The target, UPF0125 protein Q7A_2179: MEHVNSELITVEVAYALPDEQVILSLEVPDKTSVEQAIKRSGILERYPQINLETDKVGIFGKICKLNATLSPKDRIEIYRPLIADPKESRRQKAEMEKKNKTAEAASD

The starting design, an 86-residue minibinder: SEEEEERKRRKLEELMETGSLVRELREEGLLSEEDVEELAVNLAQMLMGFEDPEAYIEVVKIFKDFFNGKISRSEAFKRIMEILSR

Predicted structure:
């Protein structure tokens, strides 16, 4: 058998929903960028809530830039943004409690 | 492999730290049901990527139960590790 030496590579584009994970497979030219593959996959039309300006993307769990190039069998993963930042909310709460504690300690 | 399992365990330990904070915020009424669901999706996605869609659904449910106070941190950790070990 001949080795596959193709101008096209097979990649996947994936997006998670609360009750399923969608994975679309497509063939793209070698050296296609992450952004180009996402747009070609049709996933943005299927899920208009995806916003590449705010949603992070990655390849196999590692964050990447939209202009990163793809290798055969790469899976592009579109991540959902956090609605709330638990660390920032905790920091704000801790800051409020510290302020109250300091005020009460000074009164006695 | 043994290295892969240890990496998953450490990653889950880190995510459970975040999960405990989410649970605290939920108990304080600072997170809506939609917030809880989105955070559960995010944590499950960070933990296991897209390798096993059925397991992902199970893990999302476990995180939601943990955030809503239906199960303990140790019970959630145990159940998720059992799923990751399949």
């Amino acid at each position: 058998m001949e080795h596959v030496n193709s101008e096209l590579i097979t990649v996947e584009v994936a997006y998670a929903l609360p009750d399923e994970q969608v994975i679309l497979s497509l063939e793209v030219p070698d050296k296609t960028s992450v952004e180009q593959a996402i747009k070609r996959s049709g996933i943005l039309e299927r899920y208009p809530q995806i916003n590449l300006e705010t949603d992070k993307v990655g390849i196999f769990g590692k964050i990447c830039k939209l202009n990163a190039t793809l290798s055969p069998k790469d899976r592009i993963e579109i991540y959902r943004p956090l609605i709330a930042d638990p660390k920032e909310s905790r920091r704000q709460k801790a800051e409020m409690e510290k302020k109250n504690k300091t005020a009460e300690a000074a009164s006695d | 492999s043994e290295e892969e399992e240890e990496r998953k365990r450490r990653k889950l330990e880190e995510l459970m730290e975040t999960g405990s904070l989410v649970r605290e915020l939920r108990e304080e009424g600072l997170l809506s049901e939609e917030d809880v669901e989105e955070l559960a999706v995010n944590l499950a996605q960070m933990l296991m990527g897209f390798e096993d869609p059925e397991a992902y659904i199970e893990v999302v449910k476990i995180f939601k139960d943990f955030f809503n106070g239906k199960i303990s941190r140790s019970e959630a950790f145990k159940r998720i590790m059992e799923i990751l070990s399949r």

The site combined the target's strands, around Ala16, Gln21 and Glu77, with a loop carrying Tyr79, Arg80 and Leu82 and a helical stretch carrying Pro86 and Arg90. The binder's helix 1 met that helical stretch, helix 2 lay against target Pro18 and the Tyr79 loop, and the following binder loop and helix 3 covered the strands. Every effect on binding described here, like every structure, was predicted by computation rather than measured.

## Glu38 to Leu

Changing Glu38 to Leu in helix 2 was predicted to be neutral. The glutamate had rested against target Arg80 and formed a salt bridge with it, whereas leucine kept only the packing. The charge pair apparently added little, and the starting design remained the template.

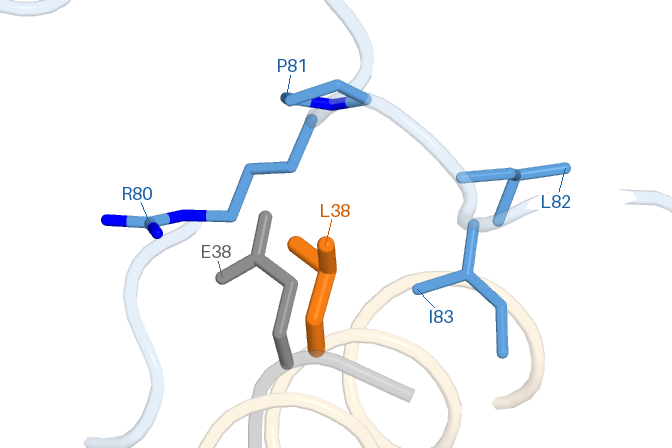
Glu38 to Leu near target Arg80 and Pro81, with the old side chain gray, the new one orange and target residues blue. Throughout, dashed lines are the polar contacts of just the one model drawn; only those that persist from model to model count as bonds in the text.

## Phe50 to Tyr, Asp52 to Ser, Tyr56 to Gln

This mutant, combining Phe50 to Tyr, Asp52 to Ser and Tyr56 to Gln, ranked lower. In the template's loop, Phe50 covered a target patch including Ala14, Tyr15 and Ala16, while Asp52 only grazed target Gln21. Tyr56 in helix 3 lay on target Ala16 and Gln21 and hydrogen-bonded to the Leu17 backbone. The mutant could not be placed reliably, perhaps because both aromatic contacts were altered.

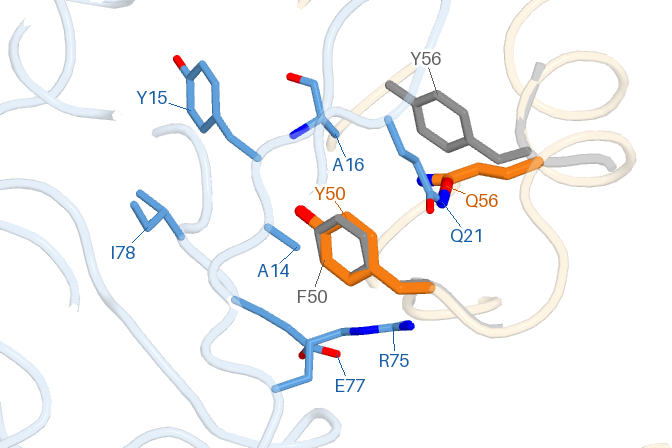
Phe50 to Tyr and Tyr56 to Gln, with target Ala16, Gln21 and Glu77.

## Val22 to Ala, Glu37 to Lys, Tyr56 to Gln

Predicted affinity fell with Val22 to Ala, Glu37 to Lys and Tyr56 to Gln, and the binding geometry became uncertain. Val22 in helix 1 had made no lasting contact, and Glu37 in helix 2 had touched target Pro18. Loss of the Tyr56 ring, shared with the previous mutant, was a plausible cause but was never tested alone.

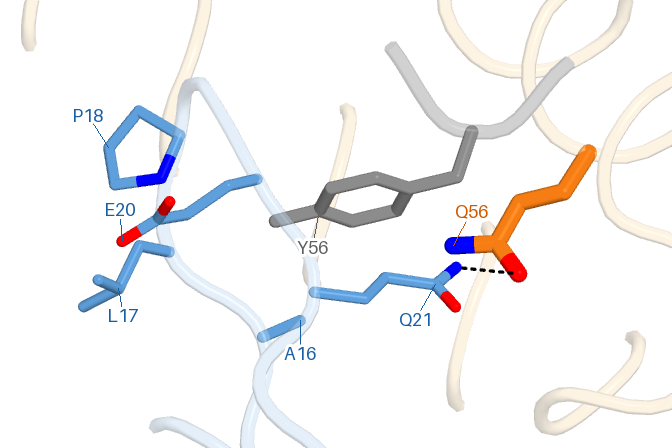
Tyr56 to Gln beside target Ala16, Leu17 and Gln21.

## Glu38 to Met

Glu38 to Met left the ranking essentially unchanged and was not kept. Methionine gave up the salt bridge and merely brushed target Arg80 and Pro81, while binder Val41 gained contact with target Ala16. Like leucine, it suggested that this position did not need a charge.

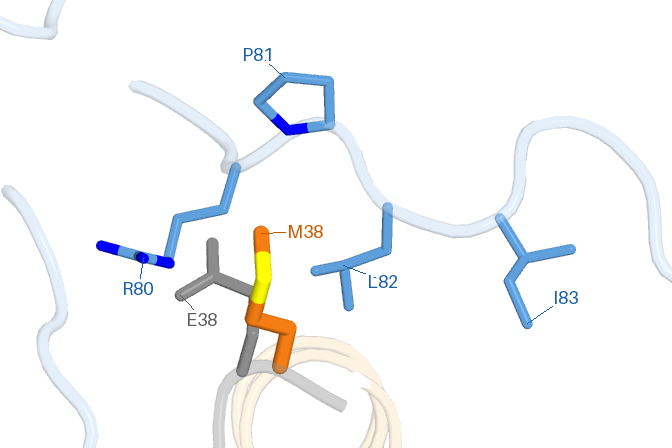
Glu38 to Met near target Arg80 and Pro81.

## Glu2 to Ser, Leu39 to Met, Ile57 to Leu

Together, Glu2 to Ser, Leu39 to Met and Ile57 to Leu were predicted to be beneficial, and the mutant became the template. Met39 in helix 2 reached target Leu82, where leucine had made no consistent contact, and binder Val41 picked up target Ala16. Position 2 stayed off the interface, and position 57 touched target Asp19 with either side chain. Methionine's flexible, nonpolar reach may have helped, although its share could not be separated.

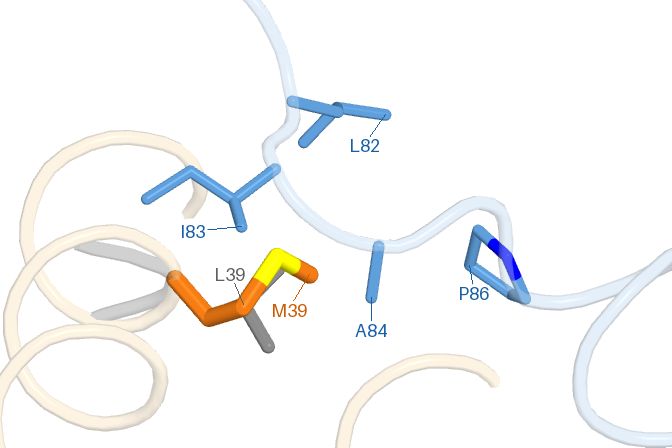
Leu39 to Met beside target Leu82 and Ile83.

## Gln45 to His, Met46 to Arg

The helix 2 pair Gln45 to His and Met46 to Arg was predicted to stabilize the complex. Gln45 had contacted only target Tyr79; histidine also lay against Ala16 and Glu77 and hydrogen-bonded to the latter. Arg46 leaned on target Tyr79 from a previously unengaged position. A polar ring and a long side chain plausibly suited this acidic and aromatic patch, and both substitutions were carried forward.

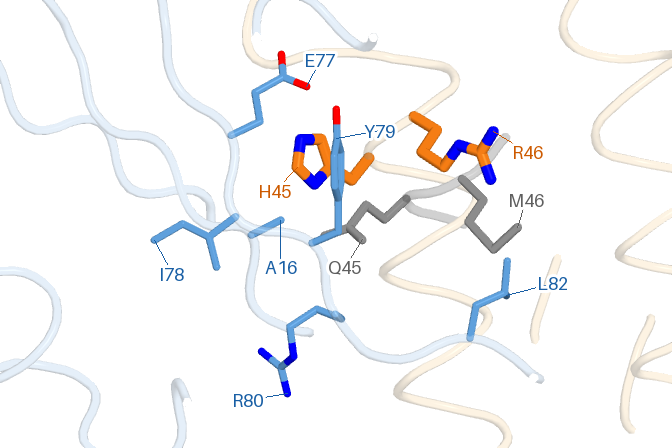
Gln45 to His and Met46 to Arg, with target Ala16, Glu77 and Tyr79.

## Leu43 to Ala, Phe50 to Leu

Leu43 to Ala with Phe50 to Leu had a strongly negative predicted effect. In the template, Leu43 of helix 2 touched target Leu82, and Phe50 spread across the target's strands, now including Ile23. No dependable complex emerged for the mutant. Both substitutions removed nonpolar surface, so either could have been responsible.

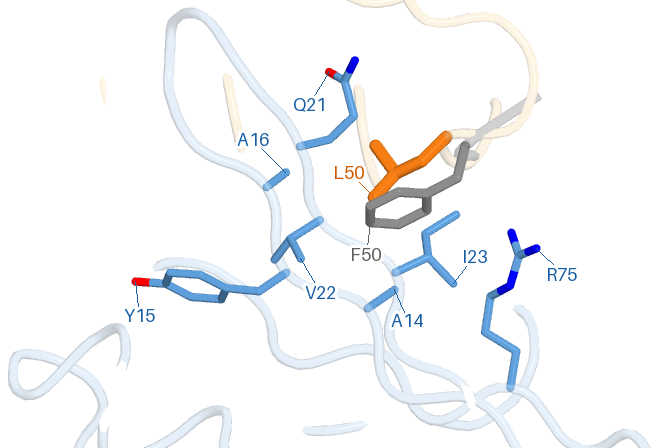
Phe50 to Leu over target Ala14, Tyr15, Ala16 and Ile23.

## Thr18 to Ile

Replacing a polar residue in helix 1, Thr18 to Ile was predicted to be deleterious. Both side chains contacted target Leu82. Elsewhere, binder Leu31 gained contact with target Ile83, but His45 lost its hydrogen bond to target Glu77. A shift in the binder's seating may have cost more than the new packing returned.

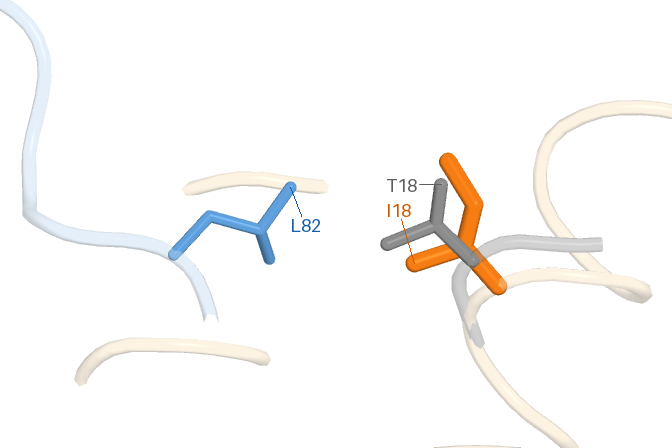
Thr18 to Ile next to target Leu82.

## Glu38 to Tyr, Met39 to Tyr, Phe50 to Ala

The mutant carrying Glu38 to Tyr, Met39 to Tyr and Phe50 to Ala ranked far lower and had no well-defined binding mode. It removed the acid paired with target Arg80, put a bulky ring where methionine had met target Leu82 and Ile83, and deleted the ring covering the strands. Since position 38 had tolerated other changes, the substitutions at 39 and 50 were the likelier causes.

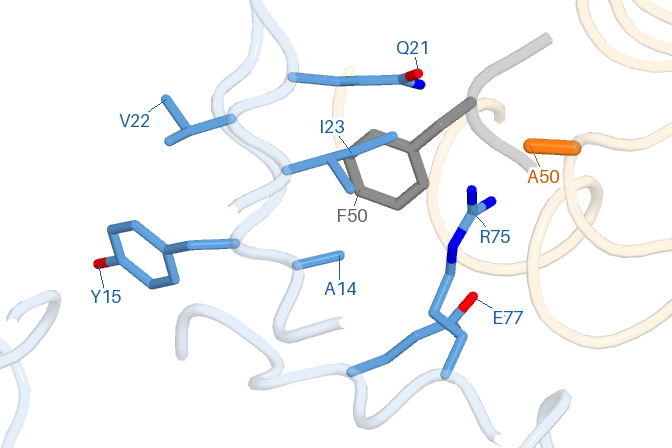
Phe50 to Ala over target Ala14, Tyr15, Gln21 and Ile23.

## Met39 to Phe

On its own, Met39 to Phe made predicted affinity fall sharply. Methionine had fitted against target Leu82 and Ile83, and with phenylalanine the binder could not be positioned with confidence. Hydrophobicity alone seemed insufficient here, probably because a rigid ring could not adapt to the available space.

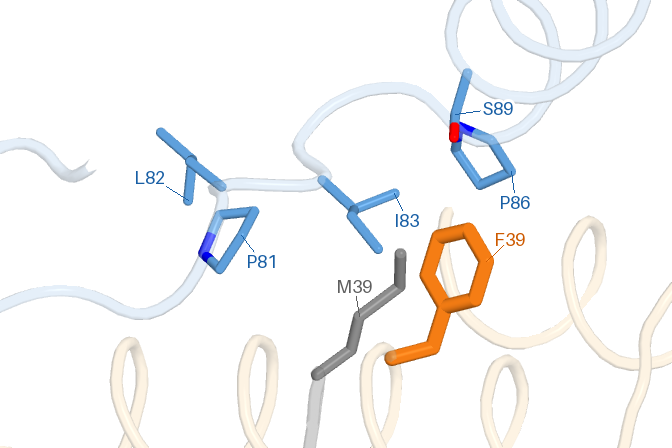
Met39 to Phe near target Leu82, Ile83 and Pro86.

## Val41 to Tyr

Val41 to Tyr in helix 2 was predicted to destabilize the complex severely. Valine had nestled among target Ala16, Leu17, Pro18 and Arg80. The mutant gave no trustworthy arrangement, but such an enclosed position probably left too little room for tyrosine.

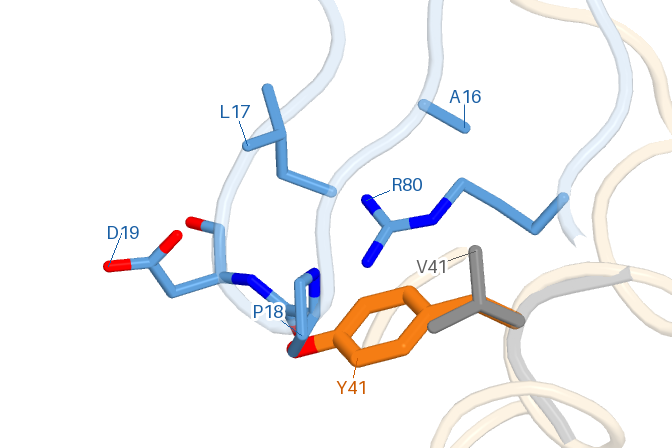
Val41 to Tyr, laid onto the template's pose, among target Ala16, Leu17, Pro18 and Arg80.

## Glu28 to Gln, Met39 to Ile, Asp52 to Glu

Combining Glu28 to Gln, Met39 to Ile and Asp52 to Glu was predicted to be highly deleterious, leaving the binder's placement unresolved. Glu28 in helix 1 had formed a salt bridge with target Arg90, Met39 had contacted target Leu82 and Ile83, and Asp52 had scarcely reached target Gln21. The lost charge or isoleucine's branching near the backbone might explain the result, but neither was isolated.

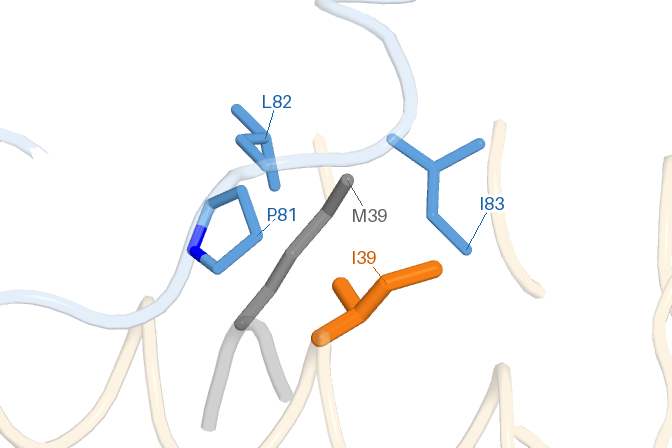
Met39 to Ile beside target Pro81, Leu82 and Ile83.

## Glu14 to Arg

With Glu14 to Arg in helix 1, predicted affinity rose substantially, and this mutant became the template. Neither residue held a steady contact with the target, so the contacts did not explain the gain. Longer-range electrostatics or an effect on the binder's own fold remained possibilities.

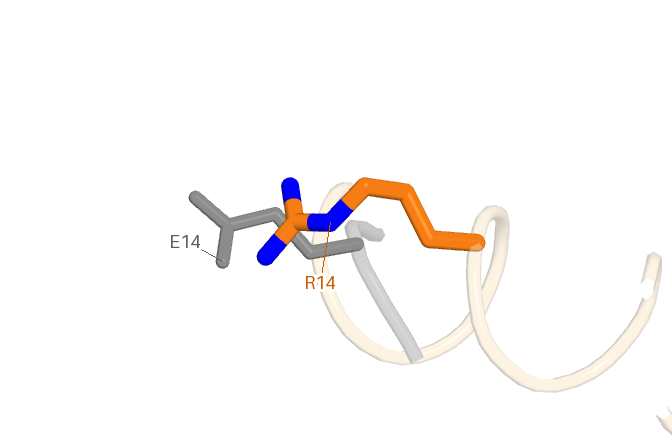
Glu14 to Arg, with no target residue close enough to be drawn.

## Leu21 to His

The predicted effect of Leu21 to His was negligible, and the template was retained. Either side chain at this helix 1 position lay against target Pro86, although the mutant lost binder Leu25's contact with that proline. The position appeared able to accept a more polar ring.

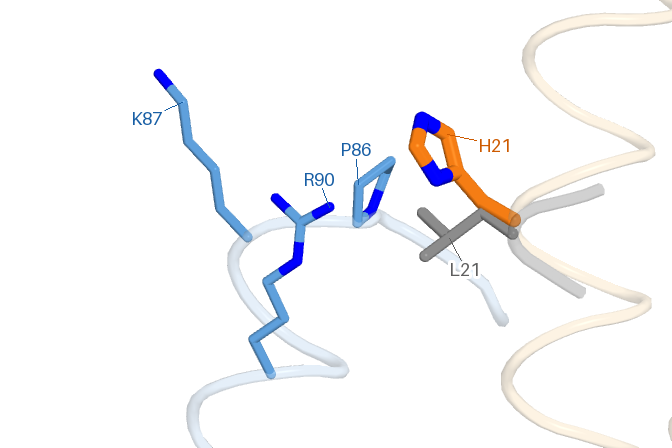
Leu21 to His near target Pro86, Lys87 and Arg90.

## Leu25 to Pro

Leu25 to Pro ranked below the template. Leucine had contacted target Pro86 and Ser89; proline held neither, and binder Leu21 also lost contact with Pro86. Binder Glu38 gained contact with target Pro81, evidently without compensating. Lacking a backbone amide hydrogen, proline may also have distorted helix 1.

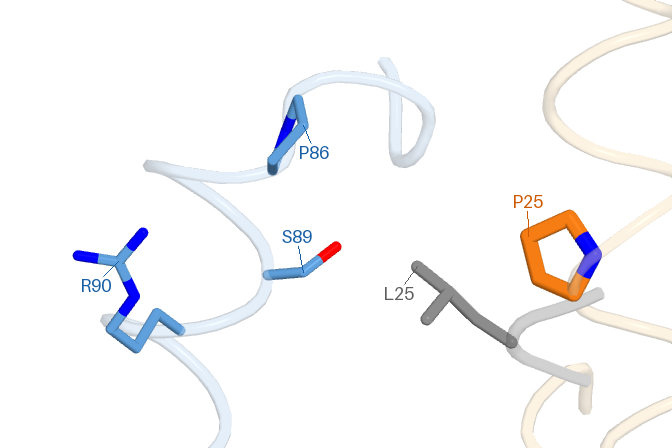
Leu25 to Pro facing target Pro86, Ser89 and Arg90.

## Leu25 to Arg, Pro53 to Ile

A large fall in predicted affinity followed Leu25 to Arg and Pro53 to Ile, with no convincing bound structure. Arginine replaced the leucine against target Pro86 and Ser89, potentially bringing positive charge near target Arg90. Pro53 had only skimmed target Gln21, but may have helped shape the start of helix 3. The two effects could not be distinguished.

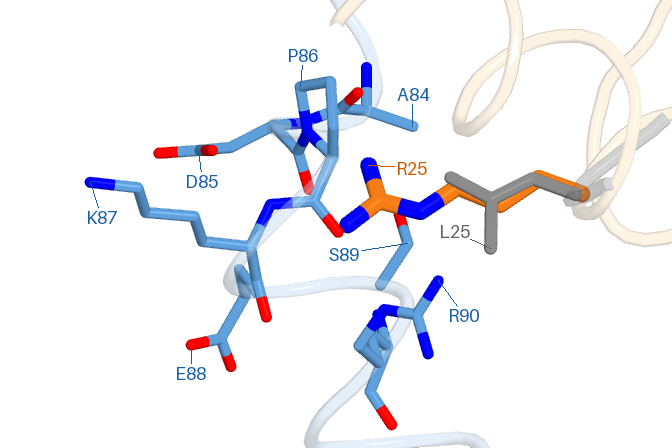
Leu25 to Arg, laid onto the template's pose, near target Pro86, Ser89 and Arg90.

## The final design and what the target favored

The best design was the Glu14 to Arg mutant: SSEEEERKRRKLERLMETGSLVRELREEGLLSEEDVEEMAVNLAHRLMGFEDPEAYLEVVKIFKDFFNGKISRSEAFKRIMEILSR

It ranked far higher than the start and also carried Glu2 to Ser, Leu39 to Met, Gln45 to His, Met46 to Arg and Ile57 to Leu. Its interface was predicted with confidence.

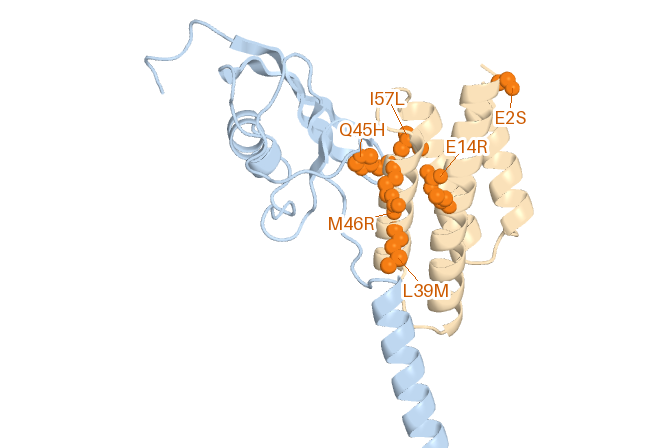
The final complex, with the target pale blue, the binder pale orange and side chains that differ from the start as orange spheres.

Over the target's strands, the predictions favored keeping the binder's aromatic Phe50 and Tyr56, although neither was changed alone. Beside them, binder Gly49 made a backbone hydrogen bond to target Gln21, and Glu51 paired with target Arg75. On helix 2, they favored compact Val41 by target Pro18, flexible Met39 by target Leu82, and His45 with Arg46 at the target's Glu77 and Tyr79 patch. Binder Asn42 added a hydrogen bond to the target's Arg80 backbone.

On helix 1, the favored design placed nonpolar Leu25 against target Pro86 and acidic Glu24 and Glu28 toward the target's basic Arg90 and Lys93 patch, with Arg14 strongly preferred despite lacking a steady contact. Positions 21 and 38 tolerated the single substitutions tried. The predictions argued against large rings at 39 or 41, proline at 25, isoleucine at 18, and combinations that removed the rings at 50 or 56.